The target is a Knr4/Smi1-like domain-containing protein from Pseudomonadota.

Target sequence: MKNSISDLINKNILDGSEVVISGEVNKEFVKKAESMLGVSFPPSYSSFIEKFGSIEIDNRSFAGLFENEVGQDGDVVSFTLFQREDVGLPNKYIALDFQDGDYLLCIDTSIVNNENEYPVVLVNPDSLESHKVNDSFYDYITEYLDA

Starting minibinder sequence: EEPVRVRLIGFMTVRDRDGNAVRVRRYLVIRDGERVRVAVDVADAPDHDPRFRLVRIDGEEHVEITDRDGNVVVVPVDEVVLVRGDVVYARIVR

Predicted complex (target, then binder):
């Protein structure tokens, strides 16, 4: 039985972490982000964005969206497009975080499982080699929040 | 005047001295394996990448930042001071 993302966020707050959540985002903004990136977002990431927008926990952030405008600085669209241009990140990836500049944490939209989820991978920014760390965004974020 | 590699590594929220939330871009500036973190106010970021130079002043490494208006700001490697009107932002942790 898995705790909800909301429960895990509350646990982190009670444990003393500084958590910043940008707020709920309408589905139409998620669809716009998908269109601008040319990929489909997996259901777990779409649902996360719709409920929380984006999240920061202490010194780490996971790219998402803000309600007022898609493609603004700091959202997943601007972050992913920057990485496509700067490190040559293949278009199949949604970039979530750059793990202190060492590895890009991405959703790999070229690989789908039987639940329409995509794996979460780490991409080396120099070689562009990748390796899987979780089967879905949900698995990744819940493990991170439960740590 | 060595070439540097710049990576946009993420964003974070900081508090200004009035307590307002401000979002900043975090960059990693890399030169010959040395890694320096630089934060830039999103509102002050240029339409294209800011220019960074690593400079040595009195034996200490500094980052020279050219903002979107062409103004040059020089800050010590261990912190970035974001200047925007009458607001001074908190230091960015390495």
């Amino acid at each position: 039985m898995k705790n909800s993302i909301s429960d895990l966020i509350n646990k982190n707050i009670l444990d003393g972490s500084e958590v910043v959540i940008s707020g709920e985002v309408n589905k139409e903004f998620v669809k716009k982000a998908e269109s601008m990136l040319g990929v489909s977002f997996p259901p777990s990431y779409s649902s996360f964005i719709e409920k929380f927008g984006s999240i920061e926990i202490d010194n780490r952030s996971f790219a998402g969206l803000f309600e007022n405008e898609v493609g603004q600085d700091g959202d997943v669209v601007s972050f992913t497009l920057f990485q496509r241009e700067d490190v040559g990140l293949p278009n199949k990836y949604i970039a979530l975080d750059f793990q202190d500049g060492d590895y890009l944490l991405c959703i790999d939209t070229s690989i789908v499982n039987n639940e329409n989820e995509y794996p979460v991978v780490l991409v080396n920014p120099d070689s562009l080699e990748s390796h899987k760390v979780n089967d879905s965004f949900y698995d990744y974020i819940t493990e991170y929040l439960d740590a | 005047e060595e070439p540097v590699r710049v990576r946009l590594i993420g964003f974070m929220t900081v508090r200004d001295r009035d307590g307002n939330a401000v979002r900043v871009r975090r960059y990693l500036v890399i030169r010959d394996g040395e890694r320096v973190r630089v934060a830039v106010d999103v509102a002050d970021a240029p339409d294209h990448d800011p220019r960074f130079r690593l400079v040595r002043i009195d034996g200490e490494e500094h980052v020279e930042i050219t903002d979107r208006d062409g103004n040059v700001v020089v800050v010590p490697v261990d912190e970035v001071v974001l200047v925007r009107g009458d607001v001074v932002y908190a230091r960015i942790v390495r």

None of these binders has been made or tested, so all structures and binding effects are predictions.

What happens with tyrosine in place of Leu8 and threonine in place of Phe11, both on the binder's first strand? Predicted binding is improved, and this mutant becomes the running best. Like leucine, Tyr8 lies against the target's Phe79 and Phe82, and its ring may suit these aromatic neighbors. Thr11 gives up a backbone hydrogen bond to the target's Ser61 but bonds to its Asp73. Either mutation could be responsible.

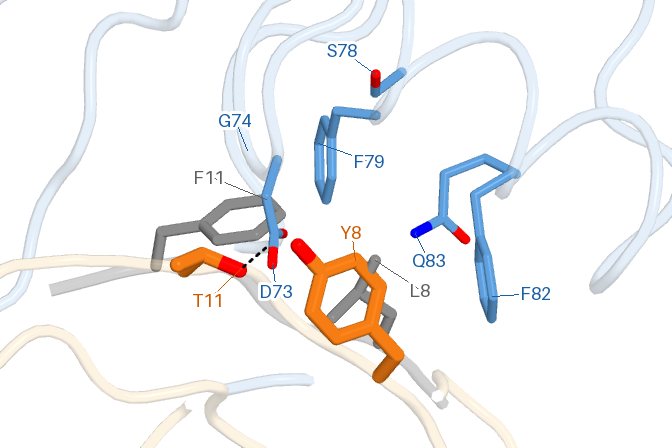
Tyrosine for Leu8 and threonine for Phe11, with old side chains gray, new ones orange, and target residues including Asp73, Phe79 and Phe82 blue. The close-ups each come from a single predicted structure, whose polar contacts are dashed; some don't hold up in repeat predictions, and the text doesn't count them.

How does the binder fare with histidine in place of Met12 and glutamate in place of Arg37? It scores above the running best, and both mutations are kept. His12 retains methionine's contact with the target's Glu56 and adds Ser61, polar neighbors that plausibly suit it. Glu37, on the third strand, loses arginine's hold on the target's Asp100, so that contact appears dispensable.

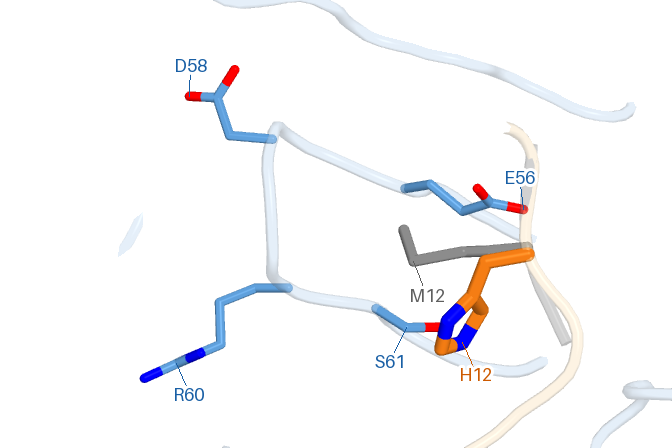
Histidine for Met12, near the target's Glu56 and Ser61.

What about threonine in place of Val42 and valine in place of Asp47, both in a binder loop? Predicted binding is essentially unchanged, and neither is kept. Residue 42 only grazes the target's Asp73 either way. Val47 removes a negative charge near that same aspartate, with no evident benefit.

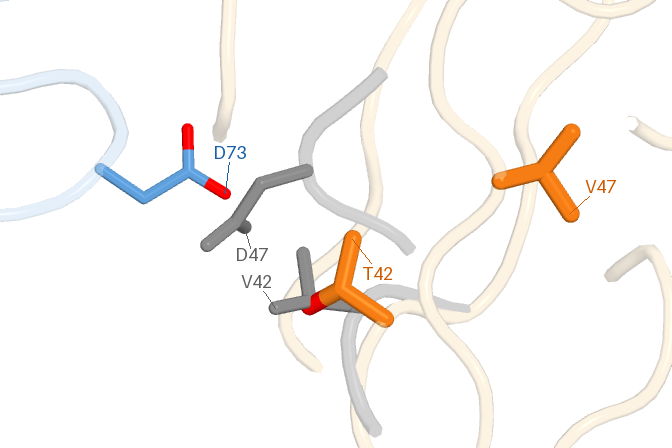
Threonine for Val42 and valine for Asp47, near the target's Asp73.

What follows from asparagine in place of the binder's Arg15 and leucine in place of Arg35? The mutant scores below the running best. Arg15's salt bridge to the target's Glu18 goes, as do Arg35's bridge to Asp102 and hydrogen bond to the Asp100 backbone. The binder also shifts on the target. Neutral side chains probably serve these acidic loops less well.

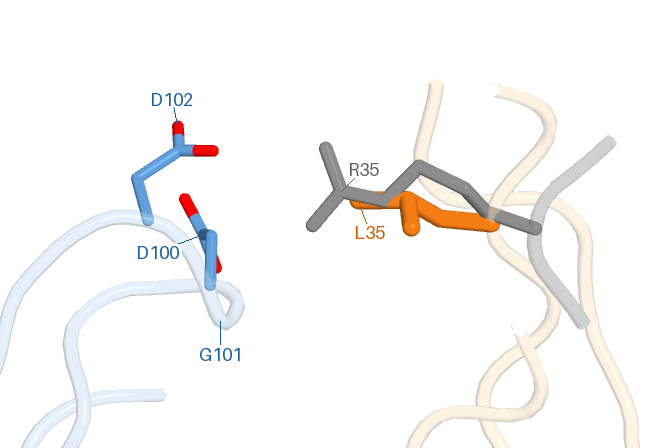
Leucine for Arg35, near the target's Asp100 and Asp102.

Does it matter if the binder has glutamate in place of Tyr8 and valine in place of Asp47? Predicted binding is reduced. Glu8 still touches the target's Phe82 but loses Phe79 and the backbone hydrogen bond to Gln83. Since Val47 appeared earlier without harm, the likelier cause is a charge set against the aromatic patch.

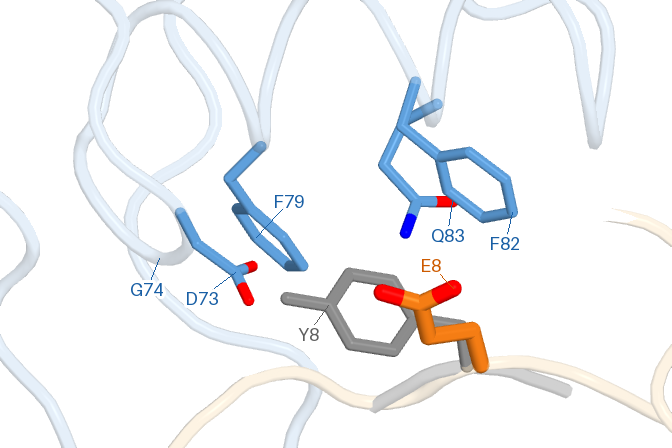
Glutamate for Tyr8, near the target's Phe79, Phe82 and Gln83.

What if the binder regains phenylalanine in place of Thr11 and methionine in place of His12? This mutant scores below the running best. Phe11 touches more of the target, including Phe66, but lacks threonine's bond to Asp73, while Met12 moves to the target's Asn59. The binder's Arg15 and Arg23 also lose salt bridges. Polar pairing may matter more here than bulk.

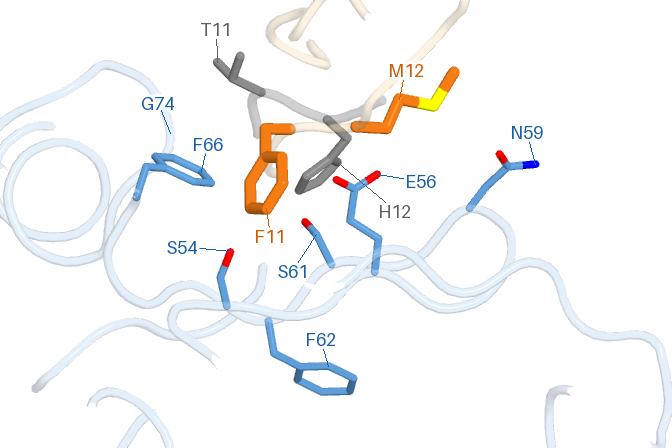
Phenylalanine for Thr11 and methionine for His12, near the target's Glu56, Asn59, Ser61 and Phe66.

How do glutamate in place of Arg7 and tyrosine in place of Ile9 affect the binder? Predicted binding is greatly reduced. Both positions still touch the target's Phe98, but Arg7's salt bridge to Asp126 and hydrogen bond to the Gly101 backbone vanish. Reversing the charge near an aspartate is a plausible cause, though Tyr9 may contribute.

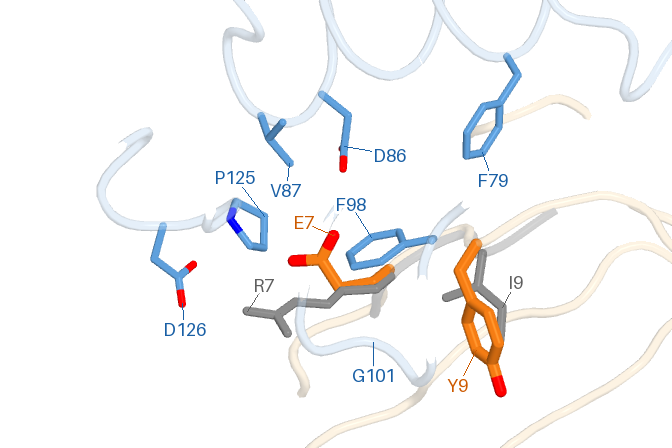
Glutamate for Arg7 and tyrosine for Ile9, near the target's Phe98, Gly101 and Asp126.

And leucine in place of the binder's Tyr8, with valine in place of Thr13? The pair scores below the running best. Leu8 keeps the target's Phe82 and Gln83 but no longer reaches Phe79. Val13 preserves threonine's contact with the target's Val20 and backbone bond to Glu56, so the visible loss is at position 8.

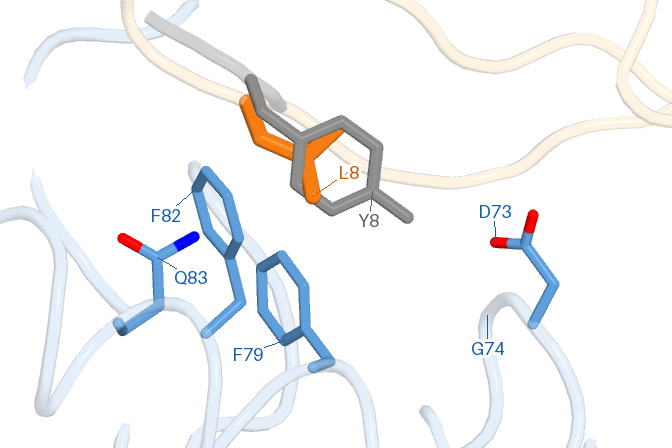
Leucine for Tyr8, near the target's Phe79 and Phe82.

What comes of methionine in place of Tyr8 and alanine in place of His12 in the binder? Predicted binding is reduced. Met8 maintains tyrosine's contacts, but little Ala12 loses the target's Ser61 and hardly reaches Glu56. The binder's Thr11 also loses its bond to the target's Asp73. These losses may explain the drop, though methionine is not cleared.

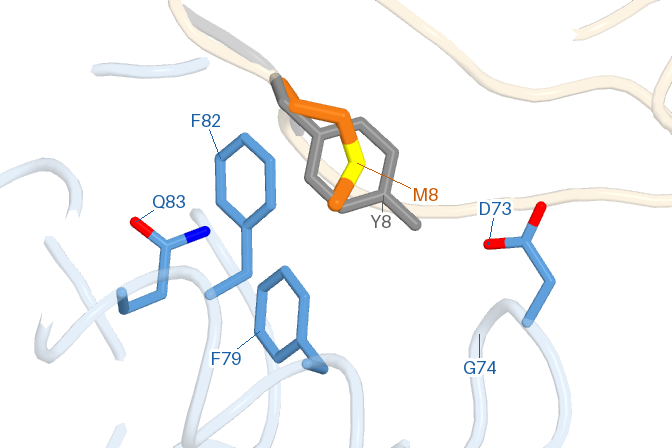
Methionine for Tyr8, near the target's Phe79 and Phe82.

On the binder's second strand, what is the effect of phenylalanine in place of Arg25 and tryptophan in place of Leu28? The mutant scores below the running best. Phe25 merely rests against the target's Asp73, where arginine made a salt bridge. Trp28 extends leucine's contact with the target's Gly101 to Asp100, but the binder's Arg7, Thr11 and Arg35 each lose a hydrogen bond. Large rings seem a poor trade here.

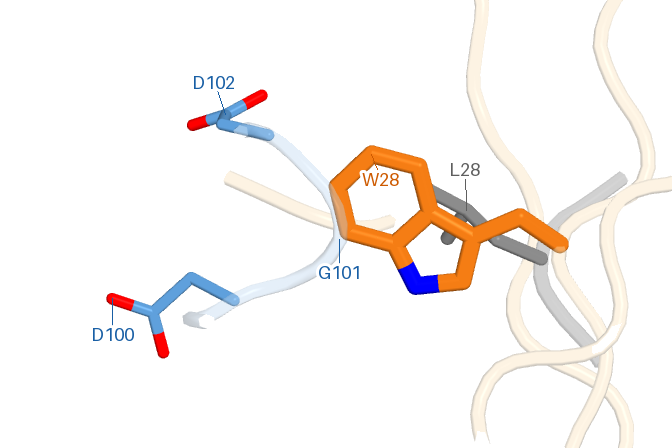
Tryptophan for Leu28, near the target's Asp100 and Gly101.

What does the binder do with threonine in place of Val42 and arginine in place of Asp49? Predicted binding is improved, and both mutations enter the running best. Asp49 sat near the like charge of the target's Asp86. Arg49 forms salt bridges with that residue and Glu85 on the same helix, while still touching Phe82. Thr42 remains peripheral, so turning repulsion into attraction probably explains the gain.

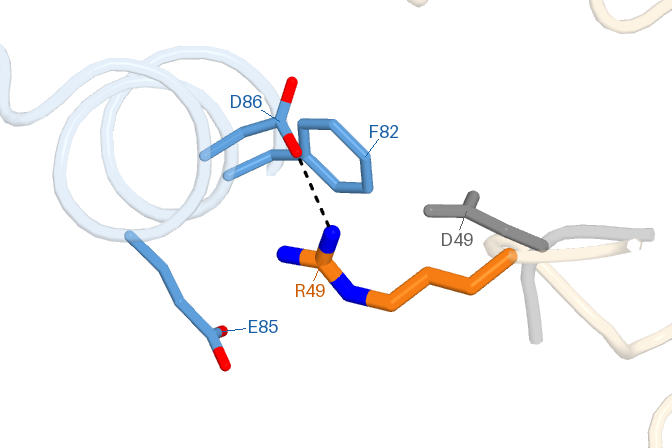
Arginine for Asp49, near the target's Phe82, Glu85 and Asp86.

Is anything altered by valine in place of the binder's Asp47 and leucine in place of Phe52, on its fourth strand? Predicted binding is reduced. Neither position has a lasting contact with the target before or after, so the contacts offer no explanation.

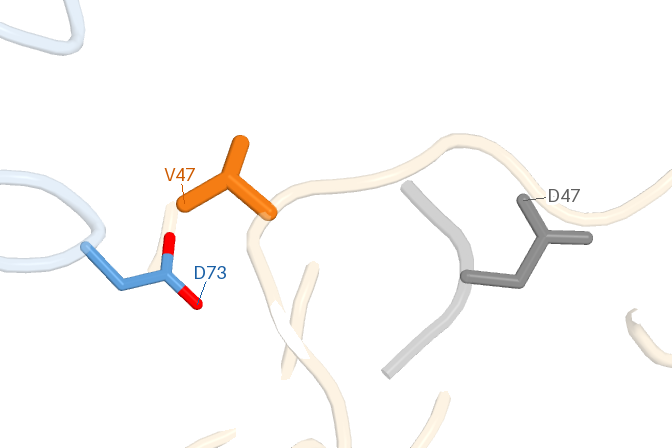
Valine for Asp47, near the target's Asp73, with the previous binder overlaid on the new pose.

Where do tryptophan in place of Tyr8 and asparagine in place of Arg94 leave the binder? It scores below the running best. Trp8 keeps tyrosine's contacts and spreads onto the target's Asp73, Gly74 and Ser78, while the binder's Thr11 loses hold of Asp73. Position 94 stays clear of the target, so the larger ring may be crowding out a useful interaction.

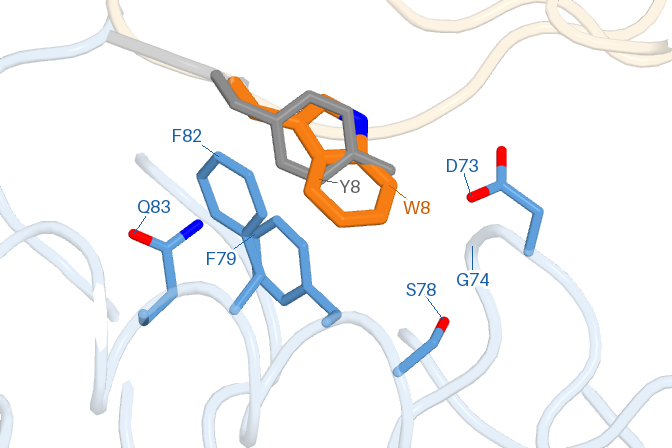
Tryptophan for Tyr8, near the target's Asp73, Ser78, Phe79 and Phe82.

What results from proline in place of the binder's Arg5 and isoleucine in place of Arg7? The mutant scores far below the running best. Both salt bridges to the target's Asp126 disappear, along with the bond to its Gly101 backbone, although Ile7 still meets Phe98. Hydrophobic contact alone seems insufficient, and proline may also disturb the strand.

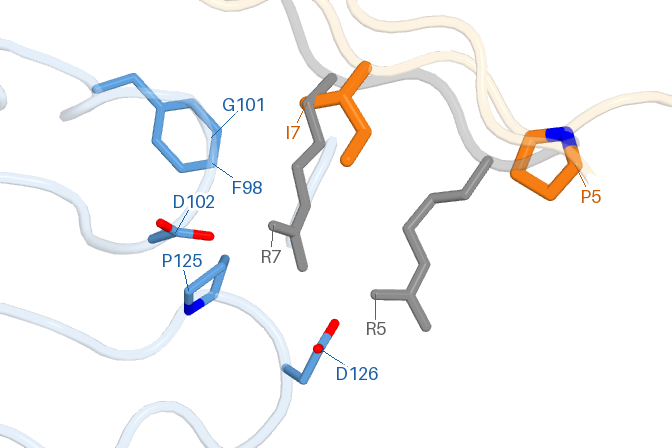
Proline for Arg5 and isoleucine for Arg7, near the target's Phe98 and Asp126.

How about isoleucine in place of Gly10 and lysine in place of His12 in the binder? Predicted binding is sharply reduced. Ile10 presses on the target's Phe79, which glycine only brushed, and Lys12 leaves Glu56 and Ser61 for the Asp58 backbone. The binder's Arg49 loses the target's Phe82 and Glu85. Position 10 may lack room for a side chain, but the two effects cannot be separated.

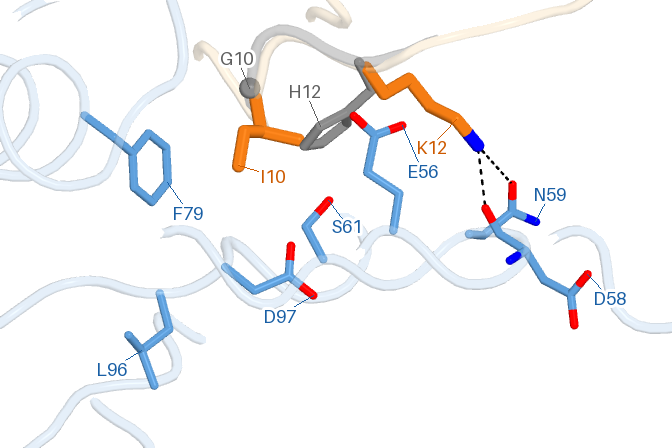
Isoleucine for Gly10 and lysine for His12, near the target's Glu56, Asp58 and Phe79.

What happens with histidine in place of the binder's Arg15 and lysine in place of Arg94? Predicted binding is about the same, and the running best stands. His15 replaces the salt bridge to the target's Glu18 with a hydrogen bond, apparently an adequate substitute. Position 94 remains out of contact.

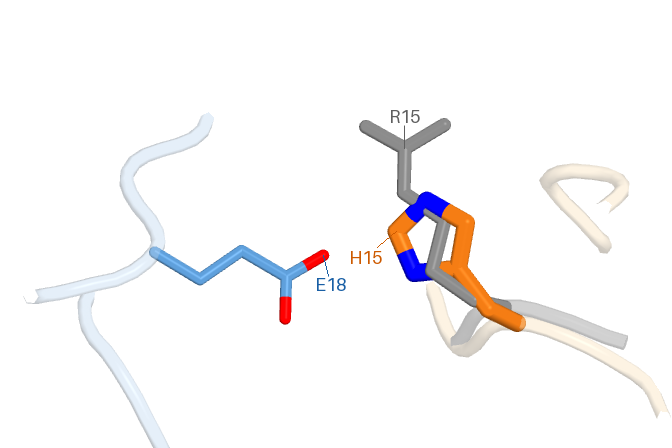
Histidine for Arg15, near the target's Glu18.

How does the binder respond to serine in place of Ile9 and alanine in place of Arg35? It scores far below the running best. Ser9 still touches the target's Phe98 but offers less hydrophobic surface, and Ala35 loses the links to its Asp100 and Asp102. Both losses could contribute.

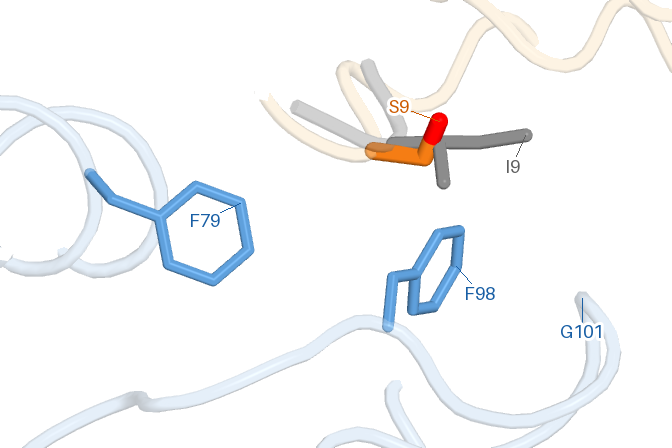
Serine for Ile9, near the target's Phe79 and Phe98.

The best design overall carries Tyr8, Thr11, His12, Glu37, Thr42 and Arg49. It scores far above the starting binder, with a confidently predicted interface.

Final sequence: EEPVRVRYIGTHTVRDRDGNAVRVRRYLVIRDGERVEVAVDTADAPDHRPRFRLVRIDGEEHVEITDRDGNVVVVPVDEVVLVRGDVVYARIVR

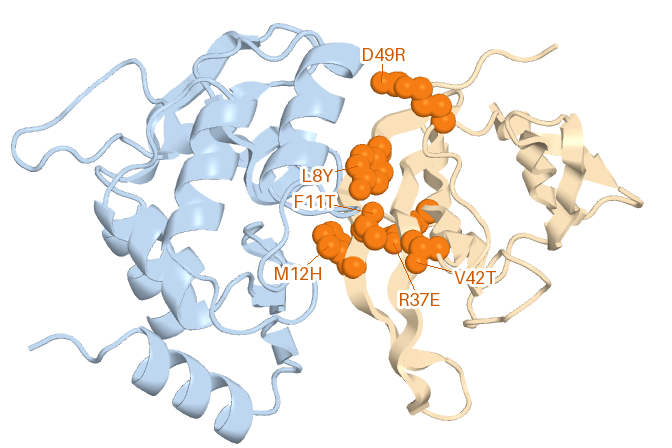
The final complex, with the target pale blue, the binder pale orange and the mutated side chains as orange spheres.

The predictions favor a binder that meets this target's acidic residues with positive charge: Arg5 and Arg7 at its Asp126, Arg23 at Glu56, Arg25 at Asp73, Arg35 at Asp102, and Arg49 at Glu85 and Asp86. Along the binder's first strand, they favor Tyr8 against the target's Phe79 and Phe82, Ile9 against Phe98, a tiny Gly10, polar Thr11 at Asp73, His12 at Glu56 and Ser61, and arginine or histidine at 15 facing Glu18.

Because the mutations came in pairs, these preferences are inferences. The things to avoid appear to be removing the binder's Arg7 or Arg35, putting acidic side chains at 7, 8 or 49, and adding bulk that displaces nearby hydrogen bonds. Extra contacts alone do not reliably improve predicted binding.